The starting design is an 86-residue minibinder that lays its third helix across a loop-rich face of its target, a MaoC-like domain-containing protein.

Target sequence: MSSRRFESAAKLAATEGEELGPGDWFTVSQDVIDRFADATGDRQWIHVDVERAAREAPGGTTIAHGMLTLSLLGTLQPTVYTVGAGRIVNVGANRLRFLNPVPAGARVRSREVVRSAEHSKGGLRVTSEVTVEIEGATRPALVAEIVFLYFDGAGT

Starting binder: GLEDVDWASLDFDEVVNLAIENSDDPEGFKKFVEKNRDYLEDLAEDDVFDESAPKEERRQLRIEGFNYLQWLFVLSKDNGGDIPGI

Structure prediction before any mutation:
């Protein structure tokens, strides 16, 4: 069982201090990187020029954009947990640190720890620390303090 | 060589010095470090995992920090010597 289901945001919040995950591995292929580069216009050679990276990059490979790795939380987080809620609002992040390059072809996954939760005008505001790790590395790709606001749909 | 380094015992300045010494452009790397010293010192303080971790884990963190410095240097060359914002 790779992902935990919480019947409500209150049940998620009750895990405060508990490490959730790790989630499933996701492969950050060159195709994924190229599509992100096209979508954003960030086509810096270190991300898209495979031949130049083979000659000139420190590891001989291209790397993912830091912002791509953050954006992957949309697919990584559900492999860690899901929440039974009527509406979920991504409020943002209080901080974000990029700590290690993600080479093309590397696999990443996330883990998460709830740090706090507070009631906020009809919802539950959950602040958690997410770590995106790289297969075979000790230093994570990124660490962030993310914030979601959950509104109960079913009262669970 | 780098294989003989006691990585787990290194402080930040020692890791930076190794990165400079092992760069294809040591003088450029020195300038990069001086220009970005405040950022790199903040990164070193934020780069701390559990210092009670096993020696091998601490060793890997220093090696990977060394490699990340090489990447930051490469990225700075397209940004006027500054570590780029994302």
């Amino acid at each position: 069982m790779s992902s935990r289901r919480f019947e409500s945001a209150a049940k998620l919040a009750a895990t405060e201090g508990e490490e959730l995950g790790p989630g499933d591995w996701f492969t950050v292929s060159q195709d994924v990187i190229d599509r992100f580069a096209d979508a954003t216009g960030d086509r810096q050679w270190i991300h898209v020029d495979v031949e130049r990276a083979a000659r000139e990059a420190p590891g001989g490979t291209t790397i993912a954009h830091g912002m791509l790795t953050l954006s992957l939380l949309g697919t990584l987080q559900p492999t860690v947990y899901t929440v039974g809620a009527g509406r979920i609002v991504n409020v943002g992040a209080n901080r974000l640190r990029f700590l290690n390059p993600v080479p093309a072809g590397a696999r990443v996954r996330s883990r998460e720890v709830v740090r706090s939760a507070e009631h906020s005008k009809g919802g539950l505001r959950v602040t958690s620390e997410v770590t995106v790790e790289i297969e075979g590395a000790t230093r994570p790709a990124l660490v962030a303090e993310i914030v979601f606001l959950y509104f109960d749909g079913a009262g669970t | 060589g780098l294989e003989d380094v006691d990585w787990a015992s290194l402080d930040f300045d020692e890791v930076v010095n190794l990165a400079i010494e092992n760069s294809d452009d040591p003088e450029g790397f020195k300038k990069f470090v001086e220009k970005n010293r405040d950022y790199l010192e903040d990164l070193a303080e934020d780069d701390v995992f559990d210092e009670s971790a096993p020696k091998e884990e601490r060793r890997q963190l220093r090696i990977e920090g060394f490699n990340y410095l090489q990447w930051l240097f490469v990225l700075s060359k397209d940004n006027g010597g500054d570590i780029p914002g994302i």

All structures here are predicted, and each outcome comes from comparing computed interfaces, not from measurement.

Early in helix 3, binder E57, Q60, L61 and E64 gather around the target's A137–R139 loop. Binder Y68 lies along target F98–P101, and binder W71, V74 and L75 cover a largely nonpolar patch that includes target W45, I46 and P58. In a binder loop, D46 and D47 pair with target R97 and R139. Each variant is built on the baseline, the best design so far, and swaps always name binder residues.

G85→I adds a side chain in the binder's tail, where glycine has no steady contact. This variant's predicted binding is stronger than that of the start, and it becomes the baseline. I85 hydrogen-bonds through its backbone to target Q44, so the branched residue may help by restraining a flexible tail.

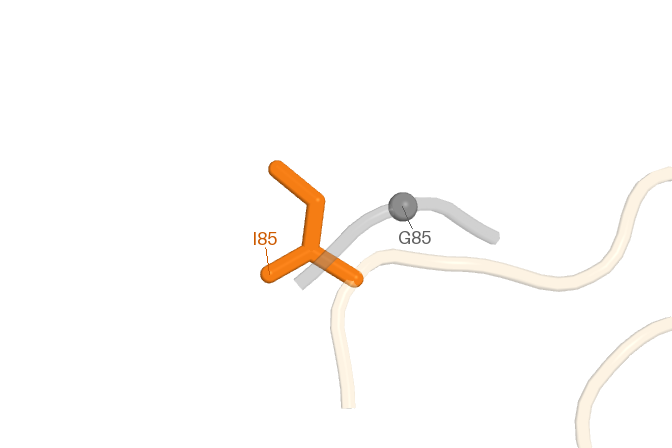
G85→I, with no target residue near enough to draw; close-ups show old side chains in gray, new ones in orange and target residues in blue. Here and below, any dashes link polar atoms that lie close in one sampled model; the text counts only contacts that most of the models share.

V74→I enlarges a helix 3 residue resting against target W45 and P58. Were the binder to take it on, no real change in binding would be expected, so V74 stays. Isoleucine meets the same partners, and its extra carbon seems to add little.

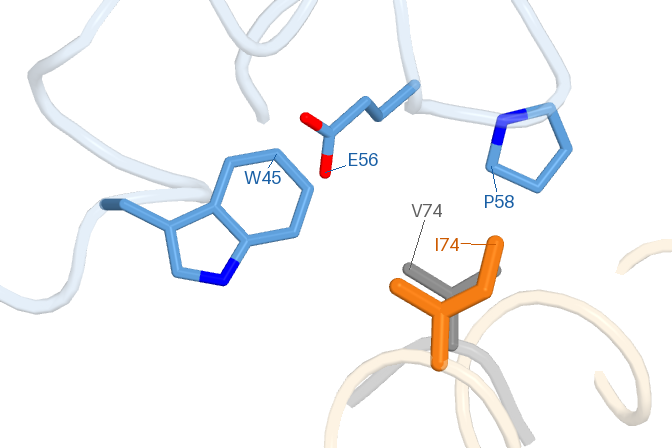
V74→I beside target W45, E56 and P58.

E64→T shortens the glutamate that lies against target A137–R139 and hydrogen-bonds to the backbone of T138 and R139. If this swap is made, the binder is predicted to bind worse, and E64 is kept. The variant cannot be placed reliably; threonine is probably too short to reach that backbone.

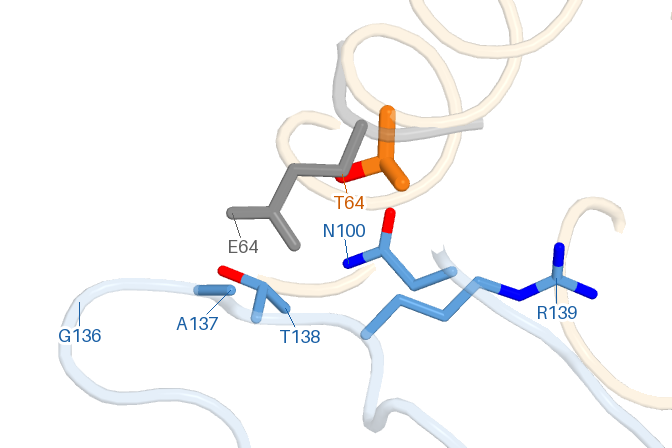
E64→T with target N100 and G136–R139.

P84→A replaces a tail proline that grazes target Q44. In the model, the complex is about as stable as before, and the baseline stands. Alanine has no steady contact, and two links disappear: binder I85 to target Q44, and binder D78 to target R52. Neither appears indispensable.

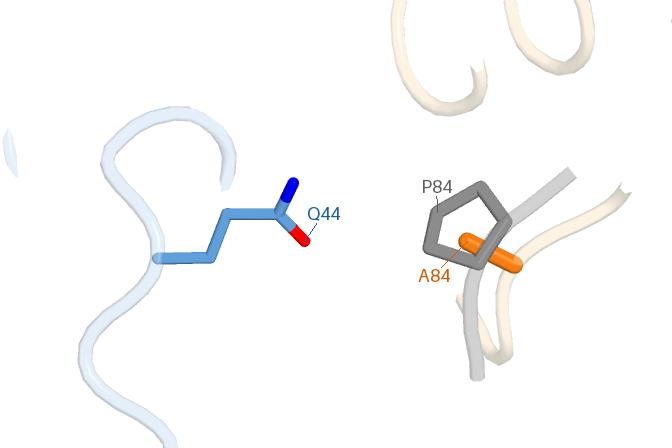
P84→A near target Q44.

D47→G/E57→D/I85→V/I86→V trims four side chains. In the baseline, D47 has no steady partner, E57 leans on target T138, and the backbones of I85 and I86 bond to target Q44 and G66. This variant's computed binding is weaker, and it is set aside. D57 only brushes T138, V86 rests on target F98, and both tail bonds vanish along with binder D78's salt bridge. A loosened tail may contribute, but no swap is isolated.

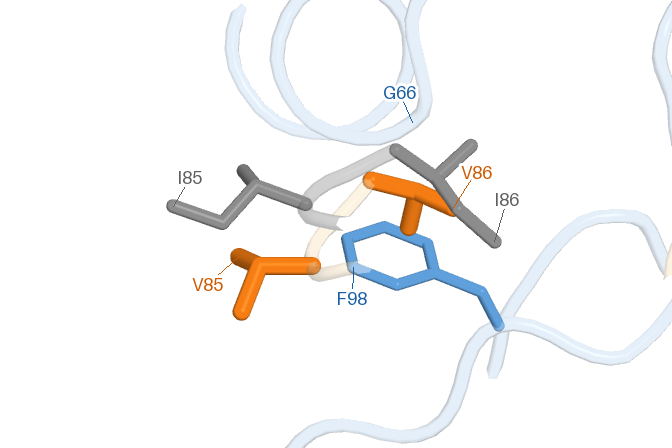
I85→V/I86→V with target G66 and F98.

L61→H/E64→D/W71→R/P84→I alters two residues on the target's T138 loop, the tryptophan covering target I46, A57, P58, I63 and P101, and the proline near target Q44. Were the binder to adopt these, the predicted result would be a large loss of binding, so none is kept. No dependable pose emerges. A charge on the nonpolar patch and a shorter reach at position 64 are both plausible causes.

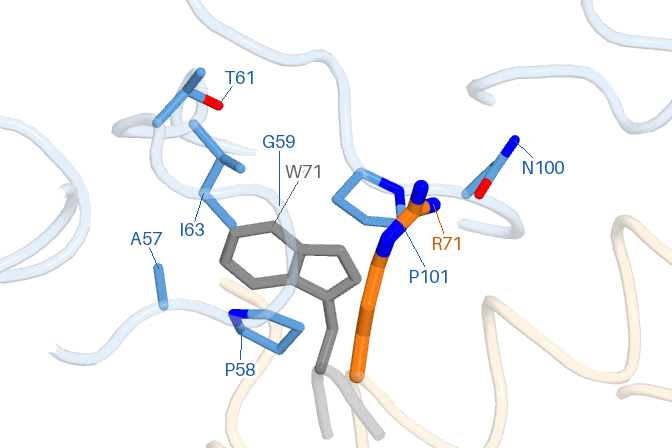
W71→R among target A57, P58, I63 and P101.

D46→P/D47→M/E64→V/I85→N replaces the aspartate paired with target R95 and R97, its unengaged neighbor, the glutamate holding the target's T138 loop, and the tail residue bonded to target Q44. With these swaps, the binder is expected to bind far worse, and the baseline stays. Its placement is uncertain. Stripping three carboxylates near an arginine-rich surface is probably costly, though their shares cannot be separated.

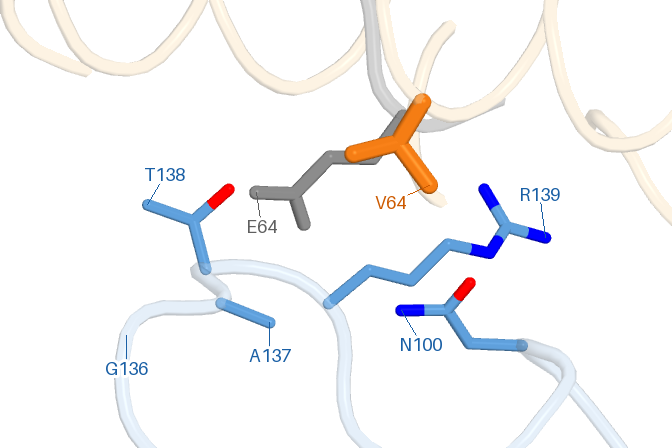
E64→V against target N100 and G136–R139.

D47→N/Y68→Q changes the unengaged loop aspartate and the tyrosine that lies along target F98–P101 and bonds to F98's backbone. When the pair is modeled, the complex is destabilized, so neither is kept. Both new amides hydrogen-bond to target R139, and Q68 also bonds to the backbone of target L99. These polar links apparently fail to replace the ring's broad packing.

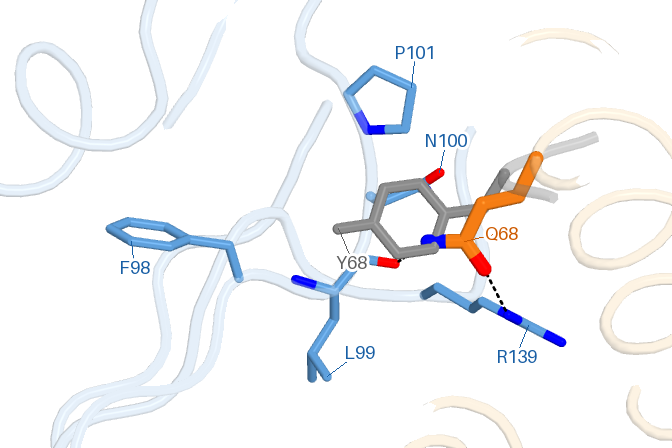
Y68→Q beside target F98–P101 and R139.

L43→Y/Q60→E/L61→S/Y68→L changes a helix 2 leucine that skims target F98, L99 and R139, two residues resting on target T138, and the same tyrosine. Predicted binding for this variant is far weaker than the baseline's, and it is dropped. With no trustworthy pose, lost packing at positions 61 and 68 is only a likely explanation.

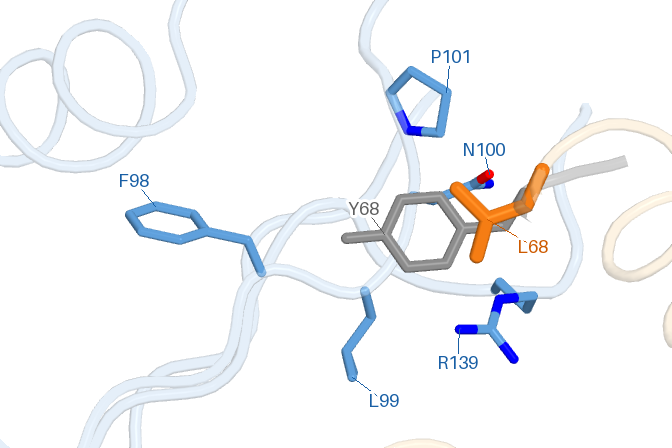
Y68→L with target F98–P101 and R139.

W71→L puts a smaller nonpolar residue over target I46, A57, P58, I63 and P101. Were the binder to take this swap, binding would be expected to improve, and it joins the baseline. Leucine keeps I46, P58 and P101. Binder L75 gains target W45 and binder V48 gains target R139, while binder Y68 lets go of target F98. Less bulk may let the helix settle more comfortably.

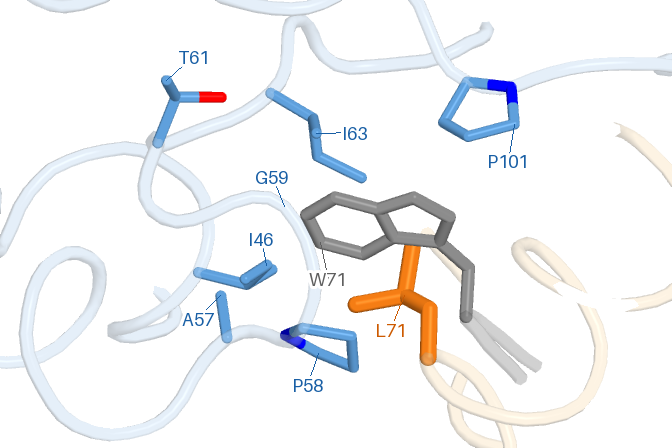
W71→L among target I46, A57, P58, I63 and P101.

L71→F returns a ring to the position touching target I46, P58 and P101. If it is made, the binder is predicted to bind worse, so L71 stays. Phenylalanine adds target I63, but binder E64, Q70 and V74 lose target N100, P58 and W45 respectively, and binder D78 nears the like charge of target E56. As with tryptophan, a ring may hold neighboring residues out of place.

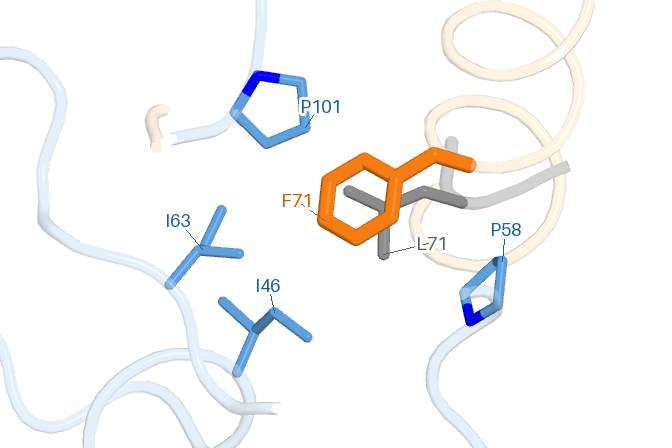
L71→F with target I46, P58, I63 and P101.

L43→D puts an acid where leucine lightly touches target R97, F98 and R139. The modeled stability of the complex is essentially unaffected, and L43 remains. D43 forms a salt bridge and a backbone hydrogen bond with R139, while binder Y68 loses target L99; gain and loss may cancel.

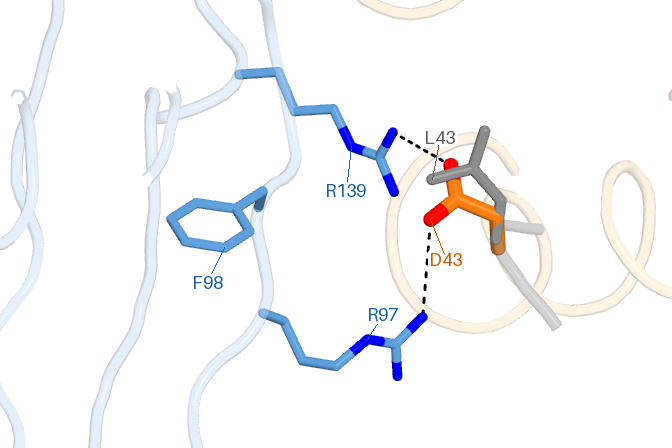
L43→D near target R97, F98 and R139.

V74→A/D78→M changes the valine on target W45 and P58 and the aspartate that hydrogen-bonds to W45 and pairs with target R52. This variant's computed binding is weaker than the baseline's, and it is not carried forward. Alanine reaches only P58, while methionine lies against W45 and R52 without either polar link. Lost packing, lost charge or both could be responsible.

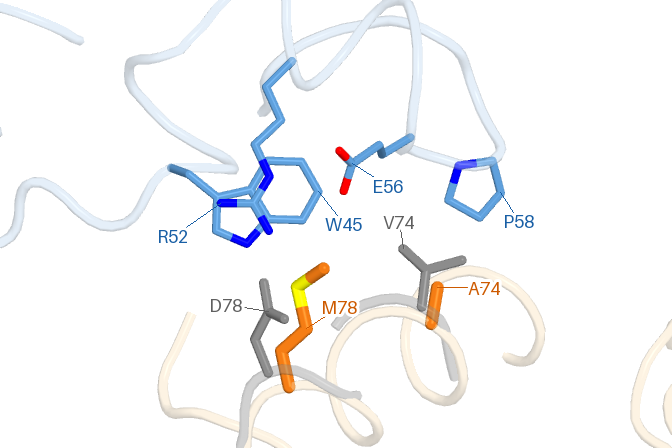
V74→A/D78→M with target W45, R52, E56 and P58.

V15→F/E45→G alters a helix 1 residue and a loop residue, neither in steady contact with the target. Taking on both would give a predicted improvement in binding, and they enter the baseline. F15 stays off the interface and G45 just grazes target R139, but the backbone of binder A44 now bonds to that arginine. Binder E57 and E64 lose packing on target T138 and R139 respectively. Glycine may free the loop to adjust, although its effect is not isolated.

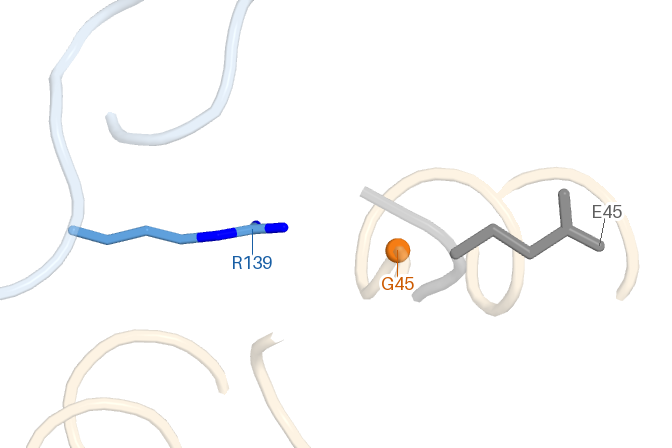
E45→G near target R139.

F15→L/N17→D/G65→F/D78→E changes three helical positions without steady contacts, plus the aspartate linked to target W45 and R52. If these swaps are made, the binder is expected to bind better, and all are carried forward. L15 and D17 remain off the interface, F65 brushes target R139, and E78 keeps the R52 salt bridge but loses the W45 bond. The contacts do not explain the gain; replacing a mid-helix glycine might steady helix 3.

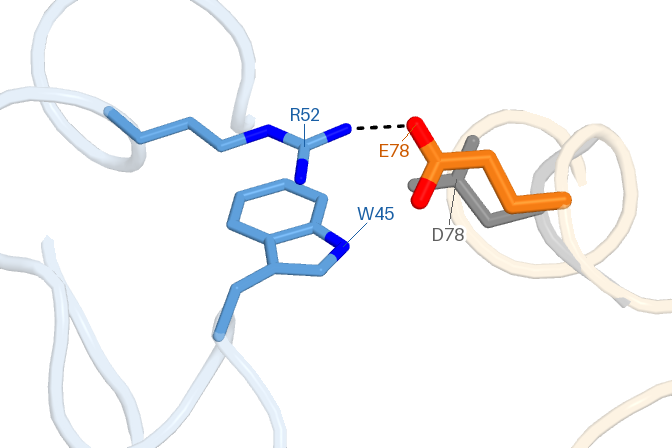
D78→E beside target W45 and R52.

E57→H replaces a helix 3 glutamate that now only skims target T138. When it is modeled, the complex is about equally stable, so E57 stays. Histidine sits more fully against T138, apparently to little benefit.

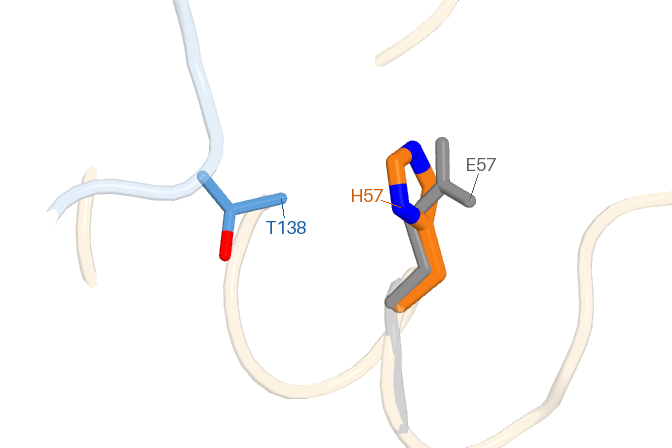
E57→H beside target T138.

The best design overall carries V15→L/N17→D/E45→G/G65→F/W71→L/D78→E/G85→I. Its predicted binding is far stronger than the start's, and its interface is modeled with confidence.

Final binder: GLEDVDWASLDFDELVDLAIENSDDPEGFKKFVEKNRDYLEDLAGDDVFDESAPKEERRQLRIEFFNYLQLLFVLSKENGGDIPII

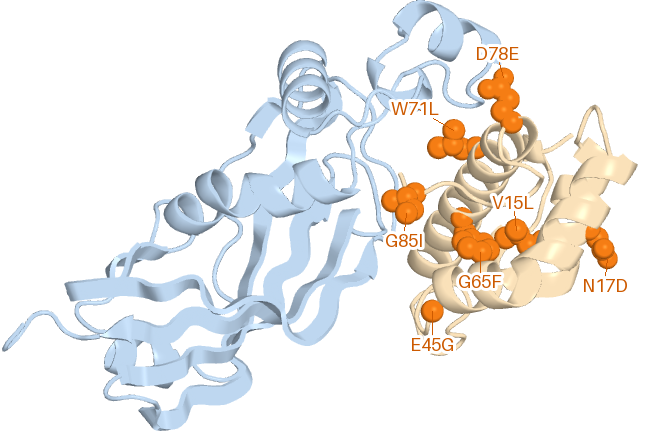
The final complex, with the target in pale blue, the binder in pale orange and side chains that differ from the start as orange spheres.

The predictions favor an interface carried by binder helix 3. Position 64 suits glutamate, which reaches target N100 and the backbone of T138 and R139, with binder Q60 and L61 packed alongside. Position 68 appears to need tyrosine's broad surface against target L99–P101, though it is only changed in combination. On the target's W45, I46 and P58 patch, medium aliphatic residues are favored: leucine at 71, valine or isoleucine at 74, and the unvaried L75 beside them.

Around that core, the favored designs keep an acid at 78 facing target R52, offer acids and backbone groups from binder positions 42–47 to target R97 and R139, and carry isoleucine at 85, with the tail's backbone bonded to target Q44 and G66. The predictions argue against shortening E64, putting an aromatic ring at 71, or combining swaps that strip acids or make the nonpolar contacts polar.